The target was a bacterial DUF559 domain-containing protein, of which the sequence used here may represent a single domain. The binder was a minibinder of 68 residues.

Target sequence: MRRLVRPSREEQLSQLRSQTPAGSFQRRLLDVLGEGGYRLPDAAGKLIEAPACAVDFFYAPNVCVFCEGPAQDQQMEAARDRELHMALVQRGYRVLVIRCDQDIRSQLAQYPEVFGLPEGR

Starting binder sequence: PLPRRLEEFYDRFRRRFAPDLQREYADLQRAAREGLISPAELVRRIRRLARRYWDLYRREKAEFFAGQ

Co-folded model of the target and the binder:
């Protein structure tokens, strides 16, 4: 195993992909980030202890990104998610929700300070 | 300024429950690395684990602030 060295973009993307299931919304978002030349997340599936949650993608120092789709429109799950997100904000995190069943690139464009700009040259 | 009692609650919750949460999380990650569960199953189990501790967090927070 390599000593701790800053990974190449390709190594970082490979590590992140290993933590996302094929066909998942997480994988869909990650593939758009990678193919489009956006800034890659610092971690996938990061565990936060208080409030307790698993963040789909994390951008240091404090941005929590959640991948959502139509299942998150159910009333009880939506209310629980909203309360969790508010608790994260109360702790000083920034919460971004990306609807991965909608146009992802247009959503990323709203937060260039997080995702960067696409590298289409 | 951020209320001091809120930081006290965070520290208390973390001290009491974070070791168990981290241990369960590490066990799931190890199972996936060893090929005992698939990446999709890992994600599902992590979500269930996180949901269980989120429900605990909500209850503990309500009790902590109700006890003023």
């Amino acid at each position: 195993m390599r000593r701790l060295v800053r990974p190449s973009r390709e190594e970082q993307l490979s590590q992140l992909r290993s933590q996302t299931p094929a066909g998942s919304f997480q994988r869909r978002l990650l593939d758009v980030l990678g193919e489009g030349g956006y800034r890659l997340p610092d971690a996938a599936g990061k565990l936060i202890e208080a409030p307790a949650c698993a963040v789909d993608f994390f951008y240091a120092p404090n941005v929590c990104v959640f991948c959502e789709g139509p299942a998150q429109d159910q009333q009880m799950e939506a209310a629980r998610d909203r309360e969790l997100h508010m608790a994260l904000v109360q702790r000083g995190y920034r919460v971004l929700v990306i609807r991965c069943d909608q146009d992802i690139r247009s959503q990323l464009a709203q937060y260039p300070e997080v995702f960067g700009l696409p590298e289409g040259r | 300024p951020l209320p001091r009692r809120l930081e006290e609650f965070y520290d208390r919750f973390r001290r009491r429950f974070a070791p168990d949460l981290q241990r369960e999380y590490a066990d799931l990650q190890r199972a996936a690395r060893e090929g005992l569960i698939s990446p999709a199953e890992l994600v599902r189990r992590i979500r269930r684990l996180a949901r269980r501790y989120w429900d605990l967090y909500r209850r503990e927070k309500a009790e902590f602030f109700a006890g003023q």

The site on the target comprised a strand-and-loop segment from Gly45 to Ala54, a helical face bearing Glu77, Arg80, Glu83, Leu84, Ala87, Gln90 and Arg91, and a loop around Pro21. The binder met it with two helices. Each candidate was compared with the parent sequence, meaning the best design at that point. All structures and binding effects were model predictions, and experiments might show otherwise.

L21A+W54R+R58K gave a large predicted loss, and the complex could not be modelled reliably. In the parent sequence, Leu21 of the first helix lay against the target's Leu47 and Glu49. On the second helix, Trp54 covered target residues Pro51, Arg80, Glu83, Leu84 and Ala87, while Arg58 formed a salt bridge with Glu83. Losing two hydrophobic side chains was a plausible cause, although the substitutions were not separated.

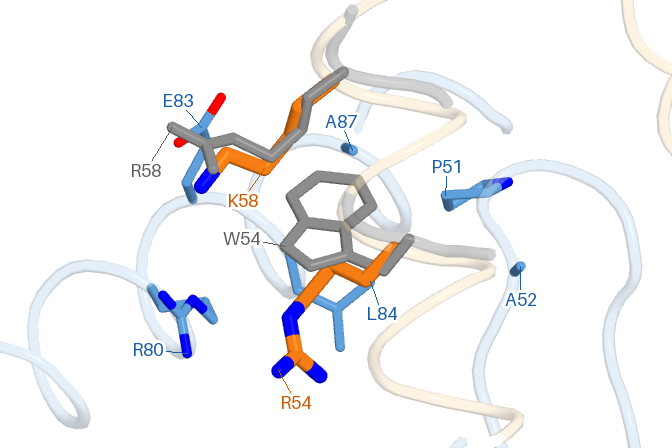
W54R and R58K laid onto the earlier pose near target Pro51, Arg80, Glu83 and Leu84, with old side chains gray, new ones orange and target residues blue. These views use one predicted model apiece and draw its polar contacts as dashes; the text counts only contacts that most of the models share.

Y25L, in the first helix, produced a predicted loss. Leucine kept the tyrosine's contact with the target's Leu47 but had no hydroxyl to hydrogen-bond to the backbone of Gly45, which may have contributed.

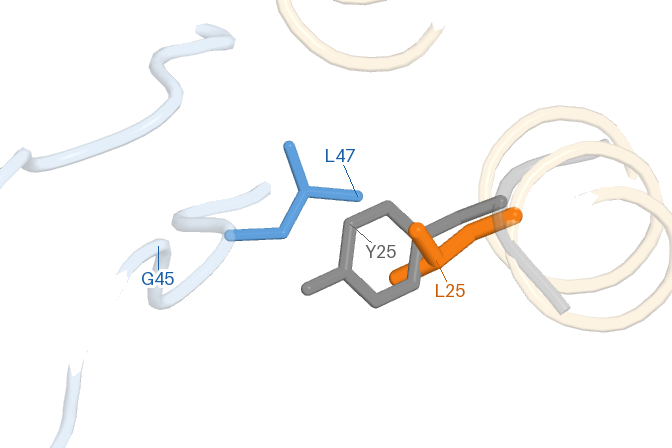
Y25L beside target Gly45 and Leu47.

W54F brought a predicted gain and became the parent sequence. Phenylalanine retained the contacts with the target's Pro51, Arg80, Glu83 and Leu84, giving up only Ala87. The smaller ring may have fitted more comfortably between the target's loop and helix.

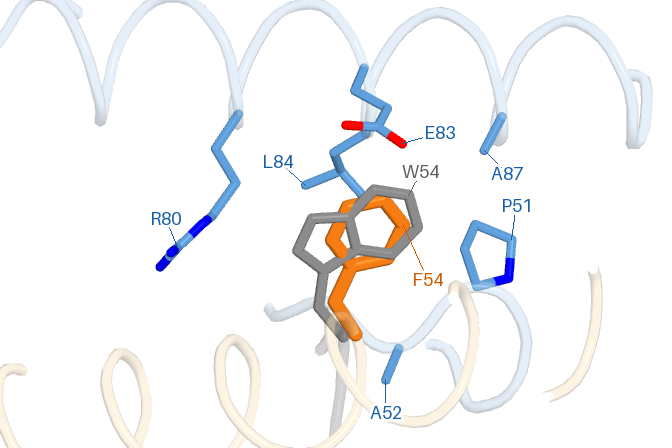
W54F among target Pro51, Arg80, Glu83, Leu84 and Ala87.

R47H left predicted binding essentially unchanged and was not kept. Neither arginine nor histidine at this second-helix position made a persistent contact with the target.

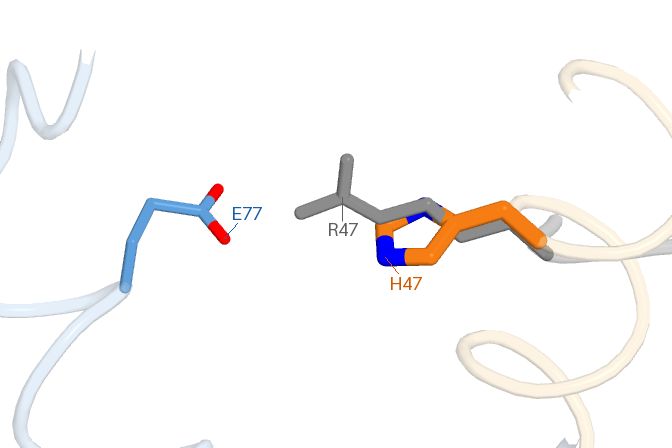
R47H near target Glu77.

With Y57P the predicted loss was large, and no reliable binding mode emerged. The binder's Tyr57 had rested on the target's Ala50 and Pro51. Proline removed that ring and, lacking a backbone amide hydrogen, probably also disturbed the second helix.

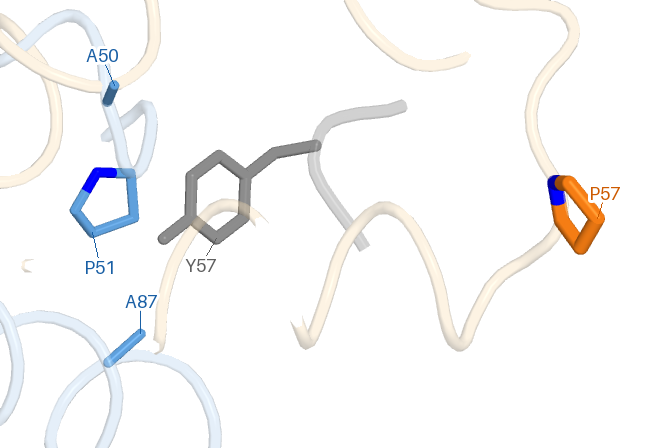
Y57P laid onto the earlier pose near target Ala50, Pro51 and Ala87.

R47K+F54Y+R58M also led to a large predicted loss. Binder residue 47 remained uninvolved, and tyrosine at 54 kept the target's Pro51, Glu83 and Leu84 but lost Arg80. Methionine at 58 gave up both the packing and the salt bridge with target Glu83, so two neighbouring sets of contacts were reduced at once.

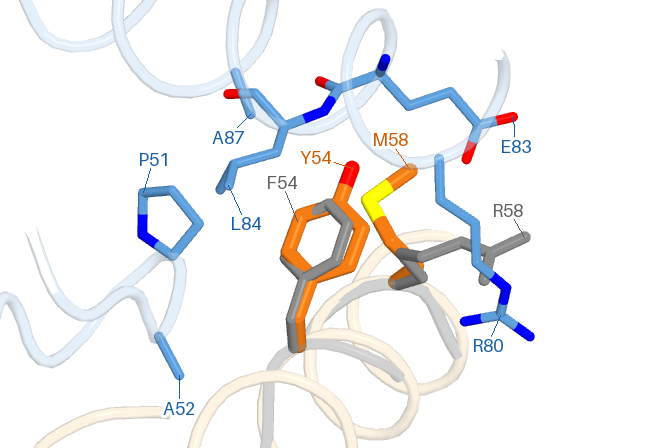
F54Y and R58M near target Pro51, Arg80, Glu83 and Leu84.

A large predicted loss followed R51M+Y53N+F54E, for which the binder could not be placed with confidence. Its Arg51 had paired with the target's Glu77, and its Tyr53 had just grazed Ala52. Replacing Phe54 with a carboxylate beside the target's Pro51, Leu84 and Glu83 was chemically unfavorable, though its share of the loss was unknown.

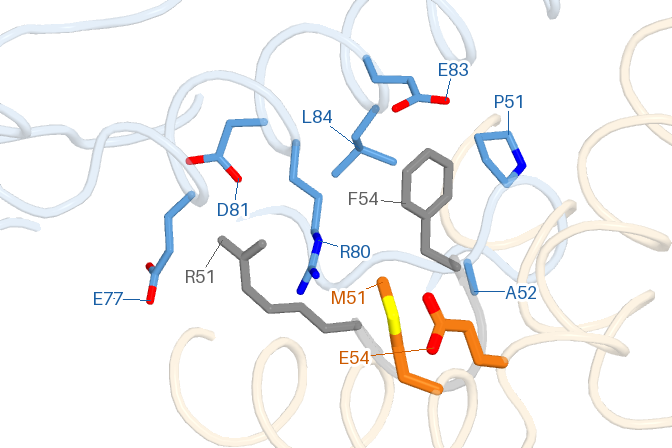
F54E and R51M laid onto the earlier pose near target Pro51, Glu77, Arg80, Glu83 and Leu84.

F54Y alone caused a large predicted loss. The contact with the target's Arg80 again disappeared, while those with Pro51, Glu83 and Leu84 remained. One added hydroxyl was thus sufficient, perhaps because it was poorly accommodated at the tip of the ring.

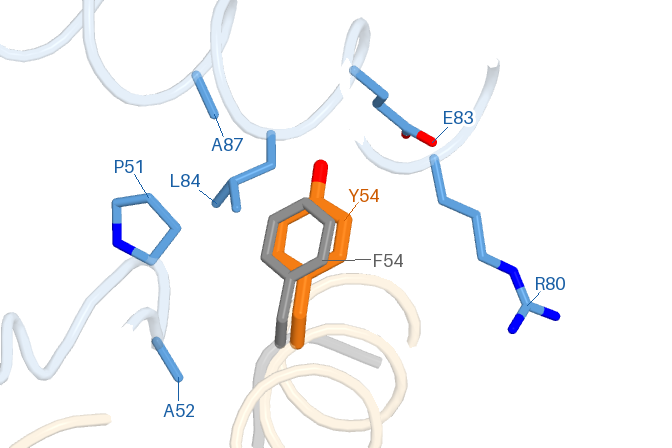
F54Y among target Pro51, Arg80, Glu83 and Leu84.

L21F yielded a predicted gain and joined W54F in the parent sequence. Like leucine, phenylalanine contacted the target's Leu47, but it exchanged Glu49 for Ala52 and Cys53, a more uniformly nonpolar setting that probably suited the ring. Elsewhere, the binder's Pro39 reached target Ala22, and its Gln22 no longer packed against Glu49.

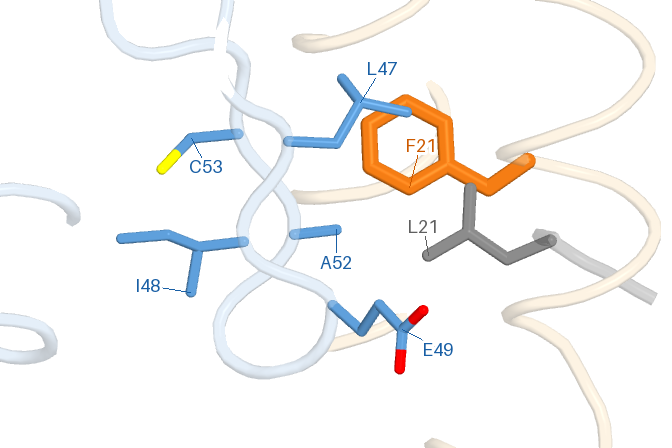
L21F beside target Leu47, Glu49, Ala52 and Cys53.

F54Y, repeated on this new parent sequence, registered a predicted loss, though a smaller one than before. Tyrosine once more failed to keep the contact with the target's Arg80, so the preference for phenylalanine held in both backgrounds.

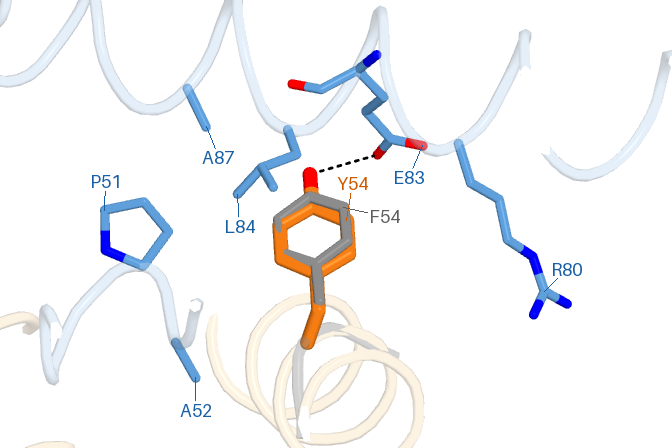
F54Y in the Phe21 background, near target Pro51, Arg80, Glu83 and Leu84.

For F13L, the result was a large predicted loss. Phe13, in the first helix, had only brushed the target's Glu49, Ala50 and Ala52, and leucine made no lasting contact. The binder's Lys61 lost its hydrogen bond to target Gln90 and its Pro39 left Ala22, although its Leu2 reached Gln90. Such scattered changes suggested that the ring helped to position the binder's helices.

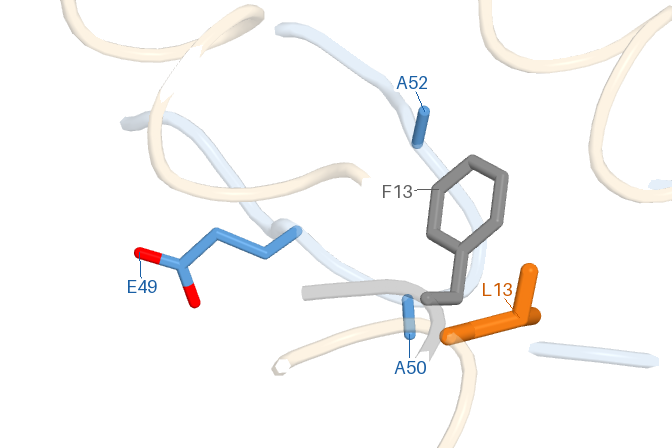
F13L near target Glu49, Ala50 and Ala52.

Y25I incurred a large predicted loss. Like leucine, isoleucine stayed against the target's Leu47 without the hydrogen bond to Gly45. The binder's Pro39 also lost target Ala22, while its Phe13 gained Ala50. Isoleucine's β-branched side chain may have been an additional handicap within the helix.

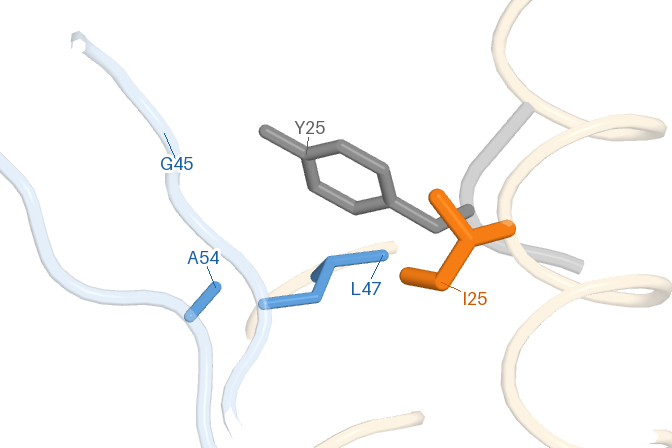
Y25I near target Gly45, Leu47 and Ala54.

F54L resulted in a large predicted loss. Leucine held none of the four target residues that phenylalanine had contacted, and the binder shifted, separating its Tyr25 from target Gly45 and its Pro39 from Pro21. Hydrophobicity alone appeared insufficient here without the reach and flat face of a ring.

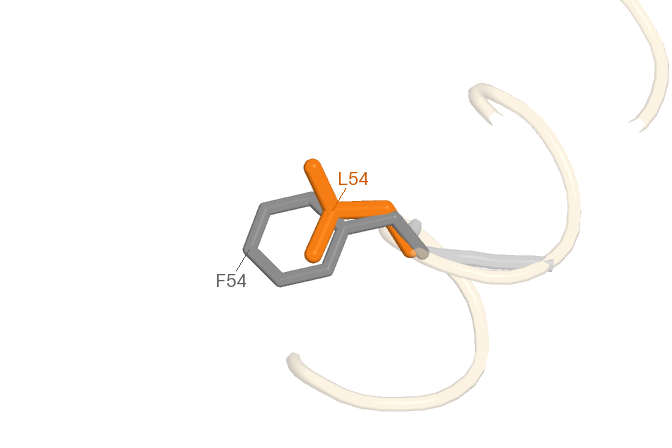
F54L with the old binder laid onto the new pose, where no target residue is close enough to be drawn.

Y10W+V43L+R47K made no appreciable predicted difference and was set aside. Tryptophan at 10, in the first helix, added the target's Gln90 to the tyrosine's contacts with Ala50 and Arg91. Leucine at 43 lay against target Pro21 as valine had, Lys47 stayed clear of the interface, and the binder's Pro39 lost target Ala22.

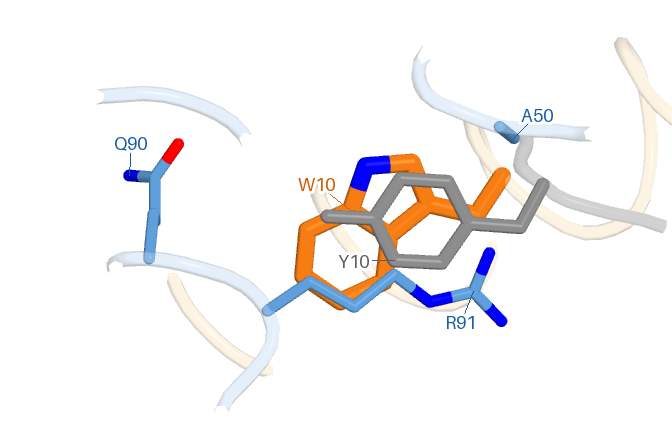
Y10W beside target Ala50, Gln90 and Arg91.

Y53E, in the second helix, gave a predicted loss. Both side chains made only glancing contact with the target's Ala52, so the contacts did not explain the result.

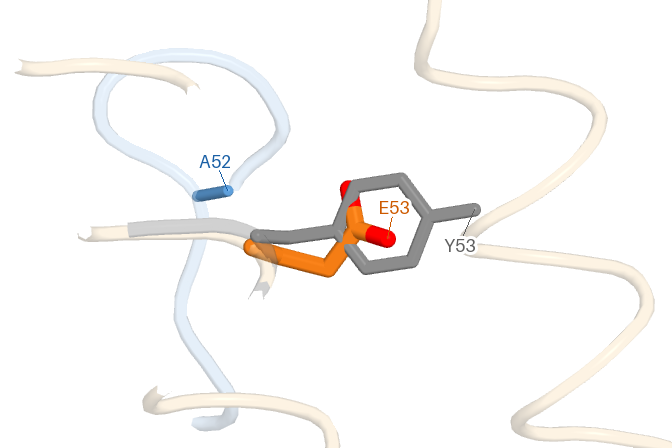
Y53E near target Ala52.

Y10W+A18G+R51A produced a predicted gain, and all three substitutions entered the parent sequence. Trp10 again added the target's Gln90, Gly18 largely withdrew from Glu49, and the binder's Phe13 settled against Ala50. Ala51 gave up the packing and salt bridge with target Glu77 but still touched Arg80. Removing a positive charge beside that arginine may have helped, but no substitution was isolated, and Y10W had earlier been part of a neutral combination.

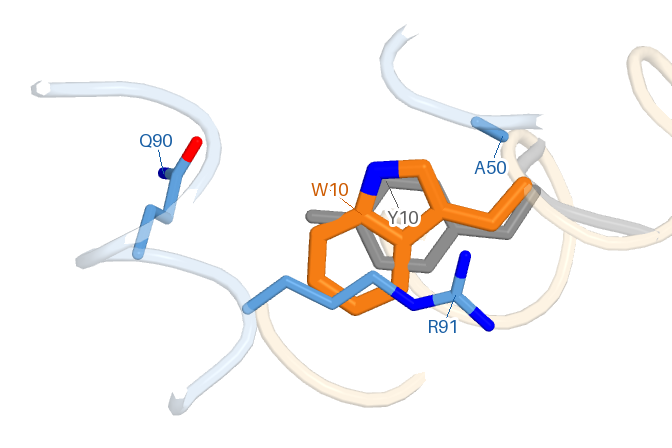
Y10W, from the combination with A18G and R51A, beside target Ala50, Gln90 and Arg91.

Y25A+V43L+R58K was predicted to bind about as well as the parent sequence, which was retained. Ala25 lost the hydrogen bond to the target's Gly45 and scarcely reached Leu47, while Leu43 remained on Pro21. Lys58 kept the salt bridge with target Glu83 without the close approach to the like-charged Arg80. The binder's Phe54 gained target Ala87, but its Phe21, Pro39 and Ala51 each lost a contact. Opposing effects may have cancelled; in any case, the Gly45 hydrogen bond was dispensable in this combination and may not fully explain the earlier losses at position 25.

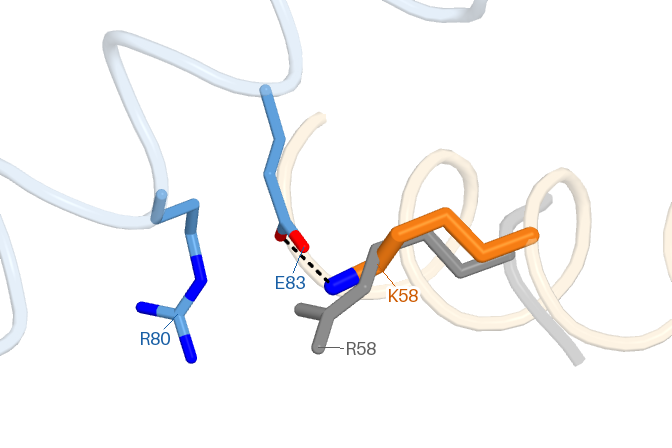
R58K near target Arg80 and Glu83.

L6N+F21S+A51Q suffered a large predicted loss. Binder positions 6 and 51 retained only marginal contact with the target's Gln90 and Arg80, respectively, and Ser21 merely skimmed Leu47 and Glu49 where phenylalanine had covered Leu47, Ala52 and Cys53. The binder moved, and its Phe13 and Gln22 lost packing as well. Three nonpolar side chains had become polar together, so none could be singled out.

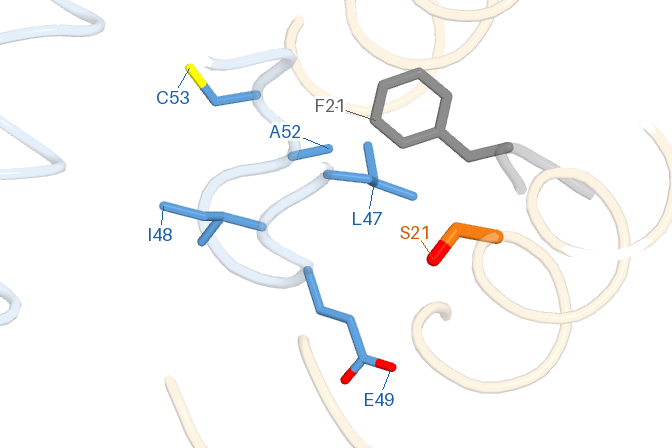
F21S near target Leu47, Glu49, Ala52 and Cys53.

V43L alone was neutral in the prediction and was not adopted. Leucine kept the target's Pro21 and also reached Ser24, but extra contact with this loop brought no evident benefit.

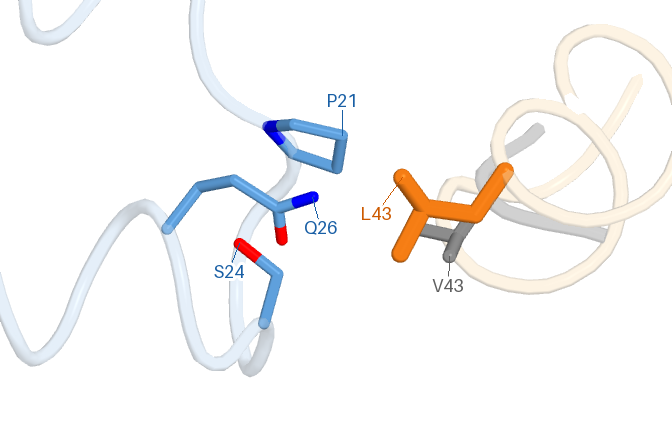
V43L near target Pro21, Ser24 and Gln26.

The best design overall therefore carried Y10W+A18G+L21F+R51A+W54F. It showed a large predicted gain over the starting binder, and its interface was modelled with confidence.

Final binder sequence: PLPRRLEEFWDRFRRRFGPDFQREYADLQRAAREGLISPAELVRRIRRLAARYFDLYRREKAEFFAGQ

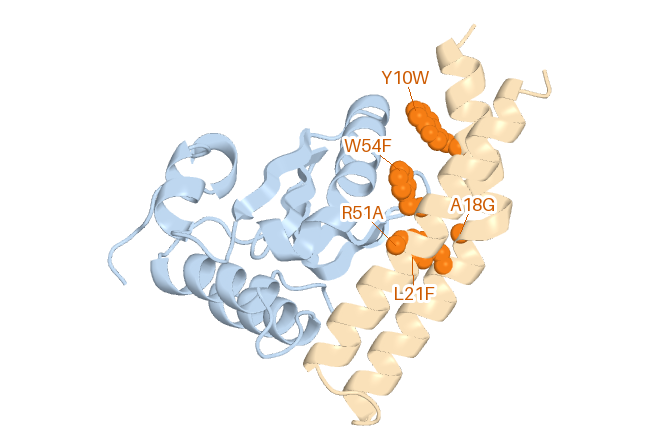
The final complex, with the target in pale blue, the binder in pale orange and side chains that differ from the start as orange spheres.

Taken together, the predictions favored a binder that set aromatic rings around the target's Leu47 to Cys53 segment. Phenylalanine was preferred at binder position 54, between target Pro51, Arg80, Glu83 and Leu84, and at position 21, over Leu47, Ala52 and Cys53. Phe13, Tyr53 and Tyr57 of the binder each outperformed the replacement tried alone. Tyr25, hydrogen-bonded to target Gly45, was favored over leucine or isoleucine, although alanine was tolerated in one combination. Position 10 accepted tyrosine or tryptophan beside target Ala50 and Arg91.

Around these rings, the best model kept polar links from binder Gln22 to target Glu49, Asp55 to Arg80, Arg58 to Glu83 and Lys61 to Gln90. The salt bridge to target Glu77 was not required, and binder positions 43 and 47 tolerated the substitutions tried. The predictions argued against tyrosine or leucine at binder position 54 and proline at 57 and, on the weaker evidence of combined substitutions, against a charge at 54 or a small side chain at 21.